# Designing an antibody Fv against a cupin protein

The target is a cupin type-2 domain-containing protein.

Target sequence: MSSKFPPVVTRLPQADIPLQGVTAYLSQGKDQQIIFMEFAEEIDLPEHAHKAQWGFVIEGRLDFKIGDAELRTYRKGDYYFIPEGVKHTGRIYAGLMVMDHFDQPDRYGVKKS

Starting Fv, numbered sequentially along each chain: VH: EVQLVESGGGLVQPGGSLRLSCAASGFTFSGYHMHWVRQATGKGLEWVSGIEEDGITDYPDSVKGRFTISRENAKNSLYLQMNSLRAGDTAVYYCARDNGPGPNPFSSIGVWGQGTTVTVSS VL: DIQMTQSPSTLSASVGDRVTITCRASQSVRKFLAWYQQKPGKAPKLLIYKASTLESGVPSRFSGSGSGTEFTLTISSLQPDDFATYYCKQRFSGHTFGQGTKVEIK

Here is the predicted structure of the unmutated complex.
Amino acid sequence: MSSKFPPVVTRLPQADIPLQGVTAYLSQGKDQQIIFMEFAEEIDLPEHAHKAQWGFVIEGRLDFKIGDAELRTYRKGDYYFIPEGVKHTGRIYAGLMVMDHFDQPDRYGVKKS
Amino acid sequence: EVQLVESGGGLVQPGGSLRLSCAASGFTFSGYHMHWVRQATGKGLEWVSGIEEDGITDYPDSVKGRFTISRENAKNSLYLQMNSLRAGDTAVYYCARDNGPGPNPFSSIGVWGQGTTVTVSS
Amino acid sequence: DIQMTQSPSTLSASVGDRVTITCRASQSVRKFLAWYQQKPGKAPKLLIYKASTLESGVPSRFSGSGSGTEFTLTISSLQPDDFATYYCKQRFSGHTFGQGTKVEIK
């Protein structure tokens, strides 16, 4: 099935994310990546950390526990910021659409073919 | 074939320092989360450090502040700097790699080296 | 740190037996649990990750189940090659191994 993102997004290269039910479109910058993601399935995320992440919920629900903060639910129109090196975990619910900015040029690779 | 080869083990006195090295081959080293895992003779396994492809590190409390993991992607090499060594650090130290490239939240340690022995004794 | 406790510590079994090893976490690790096999003088070998996903090349007699705080490794029909020590490991927060379960010939 086609993506719920518009053609200006879907013509971007797809990110190589090894998760079932995830479709992601990558806008590659010099020192950052912007990733548009949609999720067909519920996904649990283990505790992890990386360079800084800033993101928006376009549709659906995301639960994040960021550092020492309480677990929070993020819905359409909400945004979140995860500082570099801050451990976070969460749960992605089926139907989630997000746009994430990563303060690194190499968070994800491009899916081949 | 995927290979991980550890070196740098040896005998060291308590309070001393030692640097372990791991040479990687047969895969794109820069794309994988790497680890050090140790095992004392006749004992269980203990994870002692991890480093992500982007350089973010993690340690258990038992070695935090004493051990430093690092990587040189251009040389396909992983390192463990061990300072303030104690008798309890005596073990075989394994270099290890996740079974899939990062960032994959479902991968687990899946490729292991042969180990190098560290003995901390007076 | 999340503590991982295996049961039993030692298990005696015969070729052909069904073997069950359990692993309990001190807090939920969801499904971020792996099982390893280790023979004397060798590095560990990954058997199962994500609680129930079989690693490539591992015989189908091995299976894993569970989520949250309780997990089980099952060997449906024990073979001579399966006498070894088995470890569980969580990766939800850091990495923690269980203390191991030695499977010995009866």

Every structure and binding effect described here is predicted by computation, not measured.

## The light-chain loops and their heavy-chain partners

The first variant, L:R30I + L:R91K, is predicted to bind far worse than the start (L: marks the light chain and H: the heavy; target residues have no prefix). In CDR-L1, L:R30 forms a salt bridge with D44 and a hydrogen bond to the G90 backbone, although it lies near the target's positive R91. Isoleucine can make neither bond. L:R91, in CDR-L3, only grazes P46. The variant has no reliable pose, so its contacts are unknown.

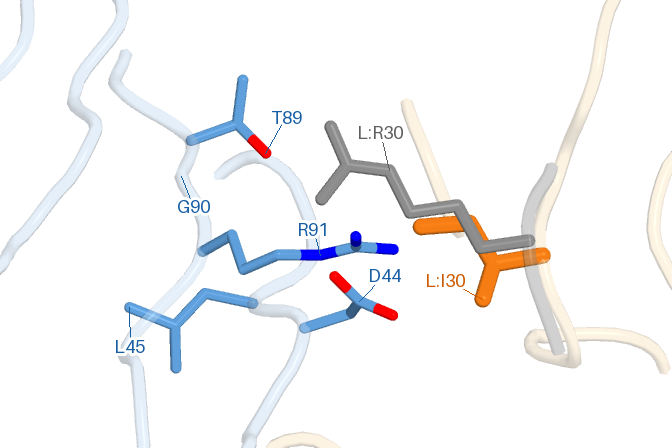
L:R30I, with the old side chain in gray, the new in orange, and target residues D44, T89, G90 and R91 in blue. Dashes in these pictures mark polar contacts in a single prediction; the text counts only contacts that most of the models share.

With L:R91Y + L:G94Y, computed binding goes down sharply. The original CDR-L3 residues make only glancing contact with P46 and E47, respectively. There may be no room for the added rings, or the loop may need glycine's flexibility, but the modelled complex is too uncertain to tell.

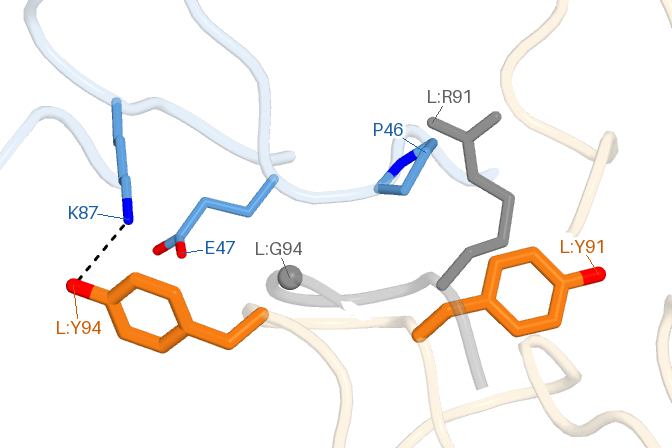
L:R91Y + L:G94Y beside target residues P46, E47 and K87.

H:D58N + L:R30M is predicted to destabilize the complex greatly. H:D58, in CDR-H2, pairs with K87, much as L:R30 pairs with D44. Both replacements keep roughly the shape of the side chain but drop its charge. Lost salt bridges are a plausible cause, though no dependable structure confirms it.

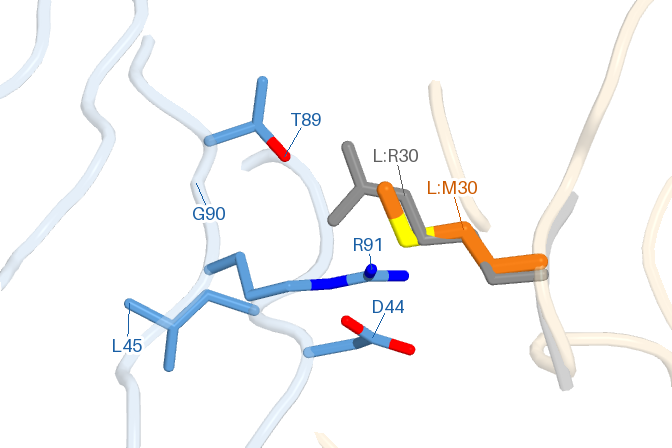
L:R30M with target residues D44, T89, G90 and R91.

The modelled interface deteriorates severely with H:F106M + L:F32M + L:F92L + L:S93E. In the starting design, H:F106 of CDR-H3 rests on L19 and I43, L:F32 covers D44, L45 and P46, and L:F92 lies against P46 and T89. The edits remove these flat rings and put an acid where L:S93 hydrogen-bonds to the acidic E47. Either change could be costly, and the variant cannot be placed with confidence.

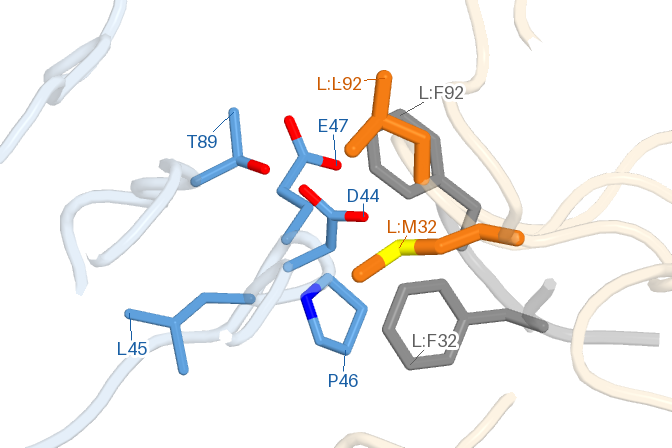
L:F32M and L:F92L around target residues D44 to E47 and T89.

H:I56D + L:R30S is expected to reduce affinity greatly. H:I56 lies against A49 and H50, where an aspartate would probably shed water without enough compensation. Serine, meanwhile, cannot form the salt bridge to D44. No convincing pose emerges, and the start remains the best design so far.

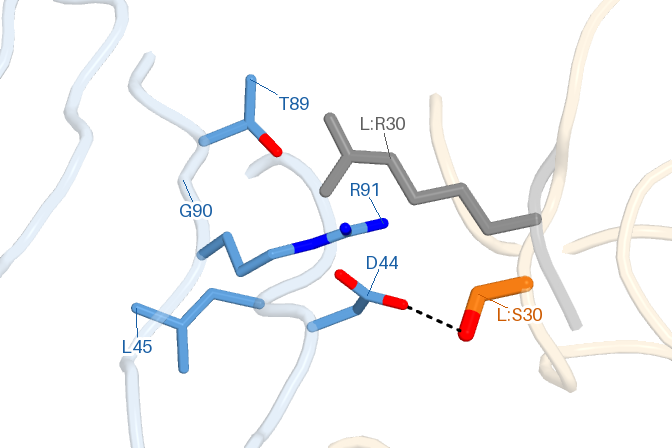
L:R30S near target residues D44, T89, G90 and R91.

## CDR-H2, the loop around A49 and the charged contacts

H:E52Y + H:D54Q is predicted to bind better and becomes the best design so far. The original CDR-H2 acids hardly reach the target. Now H:Y52 lies against H48 and A49, H:Q54 meets H50, and both hydrogen-bond to the A49 backbone. Between them, H:E53 gains a salt bridge to R107. A closer fit to this target loop probably explains the gain, though neither edit can be credited alone.

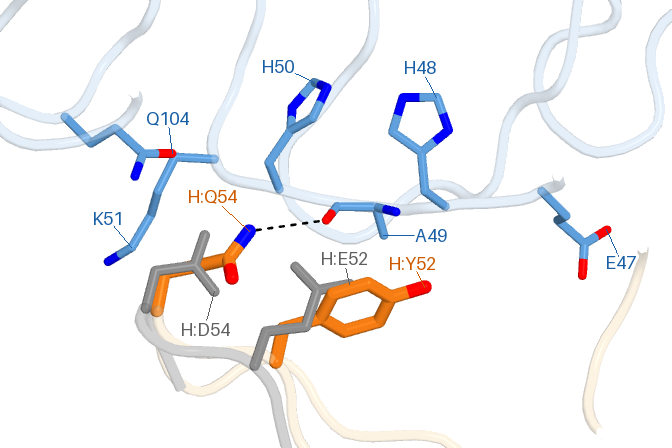
H:E52Y + H:D54Q facing target residues E47 to K51 and Q104.

On this new background, H:P103L + L:R30S makes computed binding go down. In CDR-H3, leucine keeps the proline's contact with P18 but loses Y108. L:S30 still touches and hydrogen-bonds to D44, without the salt bridge or the bond to G90. Elsewhere, H:E53 parts from R107, L:F32 from L45 and L:F92 from T89. A short polar side chain seems to do only part of arginine's job.

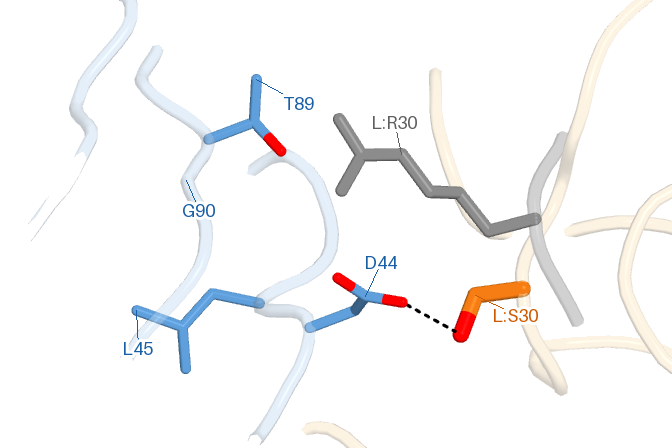
L:R30S with target residues D44, L45, T89 and G90.

H:I56E + H:N104V + H:P105Y + L:S93H is predicted to destabilize the complex. H:E56 keeps A49 but loses H50 and G85, and brings its negative charge close to E84. H:Y105 meets H48 in place of L19 and P46, H:V104 adds L19 to its contact with P18, and L:H93 holds E47 as serine did. Some hydrogen bonds appear elsewhere, but H:Y52 loses A49 and H:E53 loses R107. Repulsion from E84 is one likely cost among several.

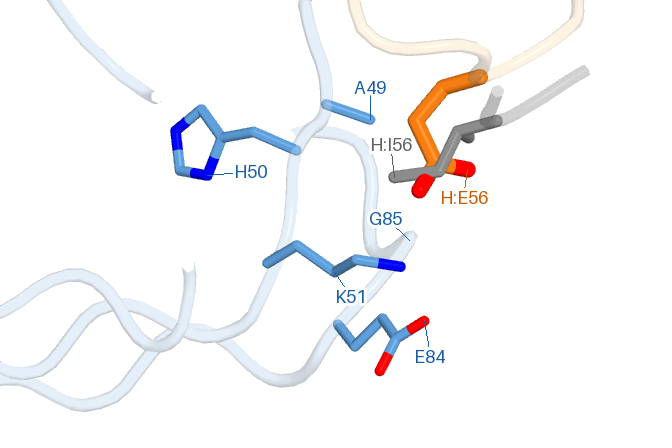
H:I56E among target residues A49, H50, K51, E84 and G85.

With H:Y52D + L:R91K, the design is predicted to bind much worse. Aspartate scarcely reaches A49, giving up the tyrosine's packing and its hydrogen bond, and H:Q54 also loses its bond to A49. L:R91, which rests on P46 in the best design so far, becomes a lysine that only brushes it. Both acids seen at H:52 engage poorly, suggesting that this site prefers a large neutral side chain.

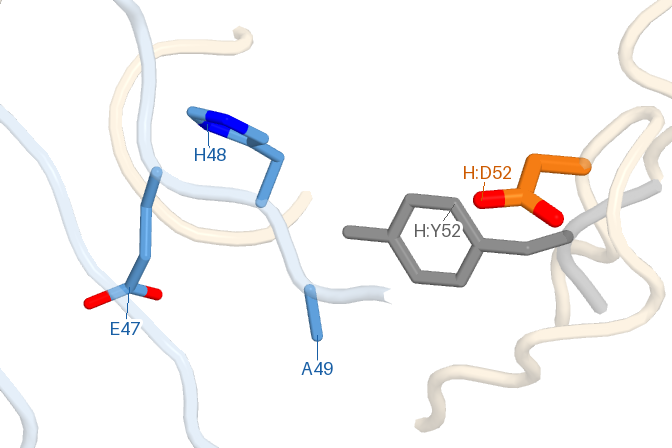
H:Y52D next to target residues E47, H48 and A49.

Computed binding goes down steeply for H:D58V + L:R30E. Valine cannot pair with K87, and glutamate puts a negative charge opposite D44. The new contacts cannot be modelled reliably, but the result echoes the earlier removal of both salt bridges.

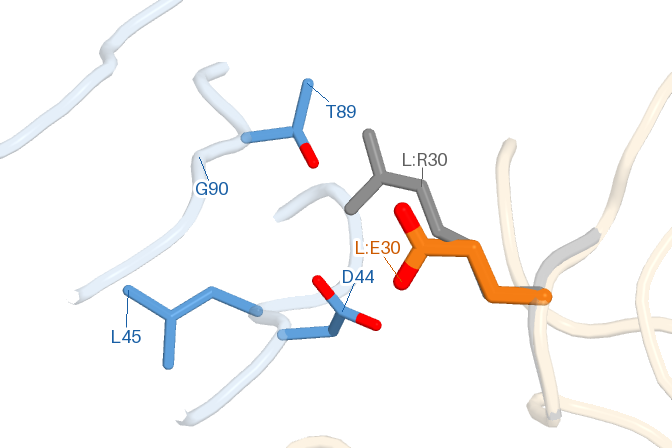
L:R30E laid onto the earlier design's pose, with target residues D44, L45, T89 and G90.

## The loops surrounding P46 and E47

H:Y52W + H:P105S + L:F32L + L:R91D is expected to reduce affinity by a wide margin. Tryptophan keeps H48 but lacks tyrosine's hydroxyl, and the bond to A49 disappears. H:S105 gives up the proline's packing on L19 and P46, L:L32 loses L45, and L:D91 and the unedited L:F92 both lose their hold on P46. New CDR-H3 contacts with P18, R107 and Y108 apparently cannot make up for these losses.

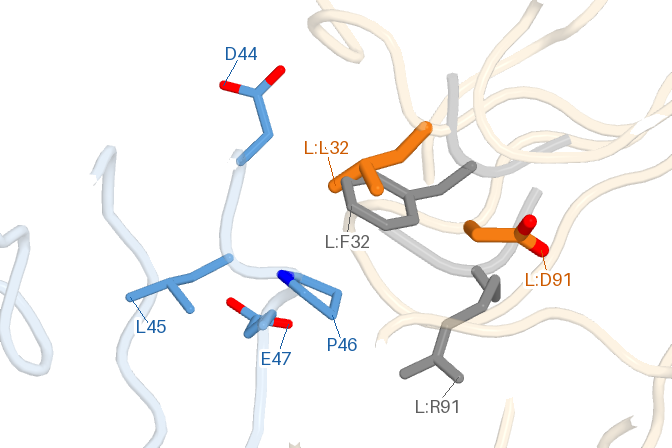
L:F32L and L:R91D along target residues D44 to E47.

The modelled interface improves with L:F92Y + L:S93I, and both edits are carried forward. L:Y92 loses T89 but keeps a ring on P46 and the backbone-to-backbone hydrogen bond with E47. Isoleucine rests against E47 without serine's hydrogen bond, while the L:G94 backbone now supplies one. H:E53 loses its salt bridge and H:D58 comes close to the like-charged E47, so the contacts do not clearly explain the gain.

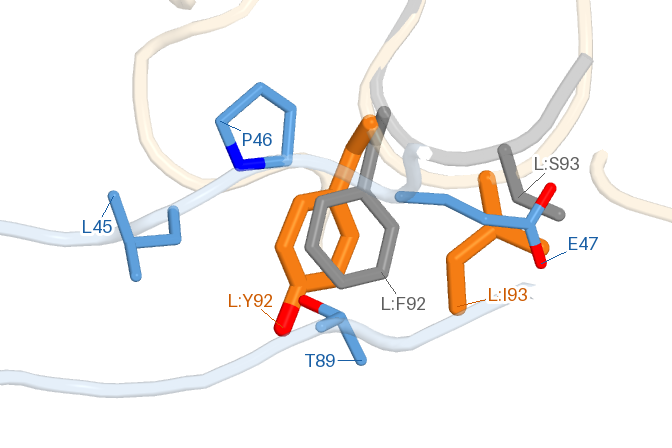
L:F92Y + L:S93I with target residues L45, P46, E47 and T89.

H:P105D + L:Y92P is predicted to destabilize the complex severely. Aspartate brings a charge to the nonpolar L19 and P46. Proline at L:92 removes the aromatic ring and may distort the backbone that bonds to E47. These remain inferences, since the variant has no trustworthy pose.

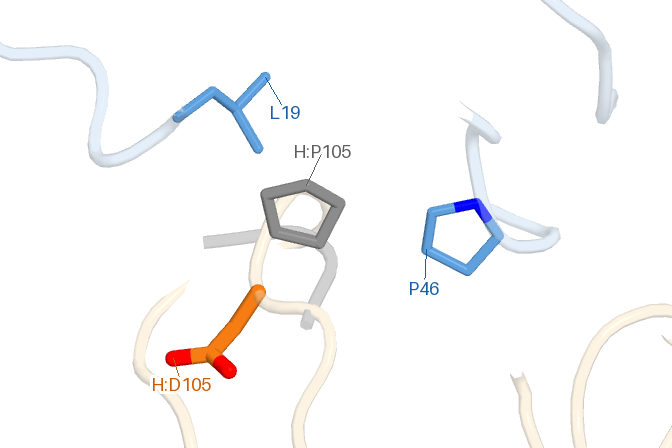
H:P105D beside target residues L19 and P46.

## The heavy-chain loops together with CDR-L3

H:H33M + H:Q54D + H:G100E + L:Y92F is expected to enhance affinity and becomes the best design so far. The restored H:D54 now touches K51 and hydrogen-bonds to its backbone, replacing glutamine's bond to A49. L:F92 makes the same contacts as tyrosine, so the hydroxyl looks dispensable. H:I56 gains packing against E84, H:D58 against K87 and H:P103 against R107, while H:Y52 loses its packing on A49. Neither H:33, in CDR-H1, nor H:100, in CDR-H3, touches the target steadily before or after, so any effect of theirs is probably indirect.

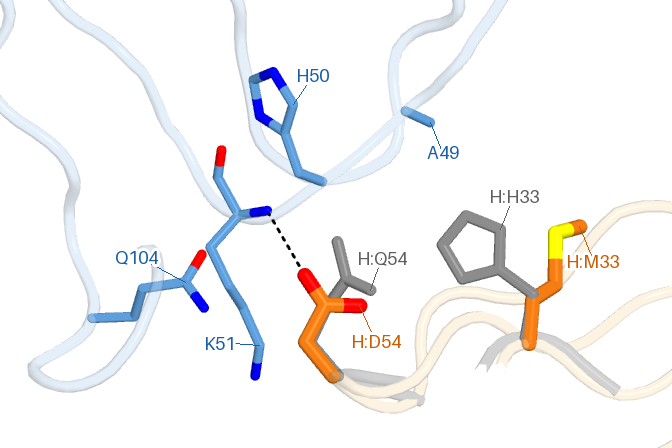
H:Q54D and H:H33M, shown with target residues A49, H50, K51 and Q104.

With H:P105I + L:F92Q, computed binding is essentially unchanged, and the edits are not kept. Isoleucine extends the proline's contact with P46 to L45 and H48. Glutamine leaves P46 but keeps the backbone bond to E47 and hydrogen-bonds to T89. L:R30 gains hydrogen bonds to L45, T89 and G90, whereas H:I56 loses A49 and H:P103 loses R107. Gains and losses appear to cancel, so a ring at L:92 is not essential in this setting.

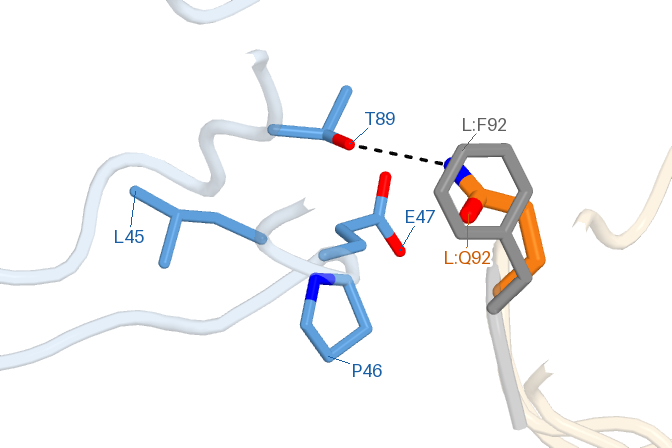
L:F92Q near target residues L45, P46, E47 and T89.

## The whole interface

The best design overall differs from the start by H:H33M + H:E52Y + H:G100E + L:S93I, with H:54 and L:92 back at their original residues. It is predicted to bind far better than the start, through a confidently modelled interface.

Final Fv: VH: EVQLVESGGGLVQPGGSLRLSCAASGFTFSGYMMHWVRQATGKGLEWVSGIYEDGITDYPDSVKGRFTISRENAKNSLYLQMNSLRAGDTAVYYCARDNEPGPNPFSSIGVWGQGTTVTVSS VL: DIQMTQSPSTLSASVGDRVTITCRASQSVRKFLAWYQQKPGKAPKLLIYKASTLESGVPSRFSGSGSGTEFTLTISSLQPDDFATYYCKQRFIGHTFGQGTKVEIK

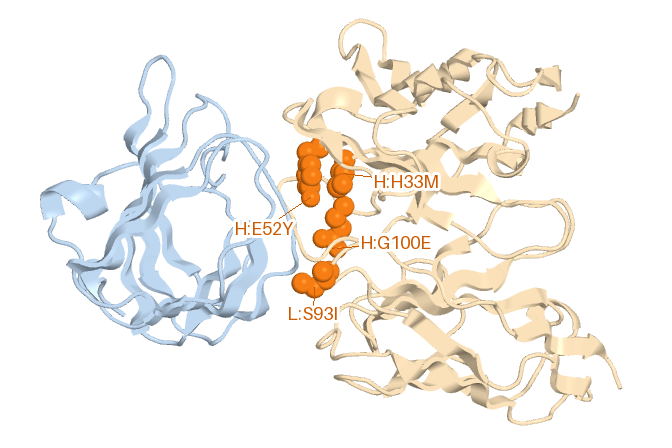
The final complex, with the target in pale blue, the binder in pale orange and the side chains that differ from the start as orange spheres.

The predictions favor a binder that encloses P46 and the nearby L19 and I43 in mostly nonpolar side chains: rings at L:32 and H:106, proline or possibly isoleucine at H:105, and phenylalanine or tyrosine at L:92, where glutamine is tolerated alongside H:I105. E47 is held by hydrogen bonds from L:R91 and the backbones of L:92 and L:G94, with L:I93 packed against it.

Along H48 to K51, they favor tyrosine at H:52, a hydrogen-bonding side chain at H:54 and isoleucine at H:56. Complementary charges complete the interface, with L:R30 opposite D44 and H:D58 opposite K87.

The predictions argue against removing those charges, placing acids at H:52, H:56 or H:105, stripping several rings at once, putting proline at L:92, or replacing L:R91 and L:G94. Because every variant combines edits, these preferences are firmer as a pattern than at any single position.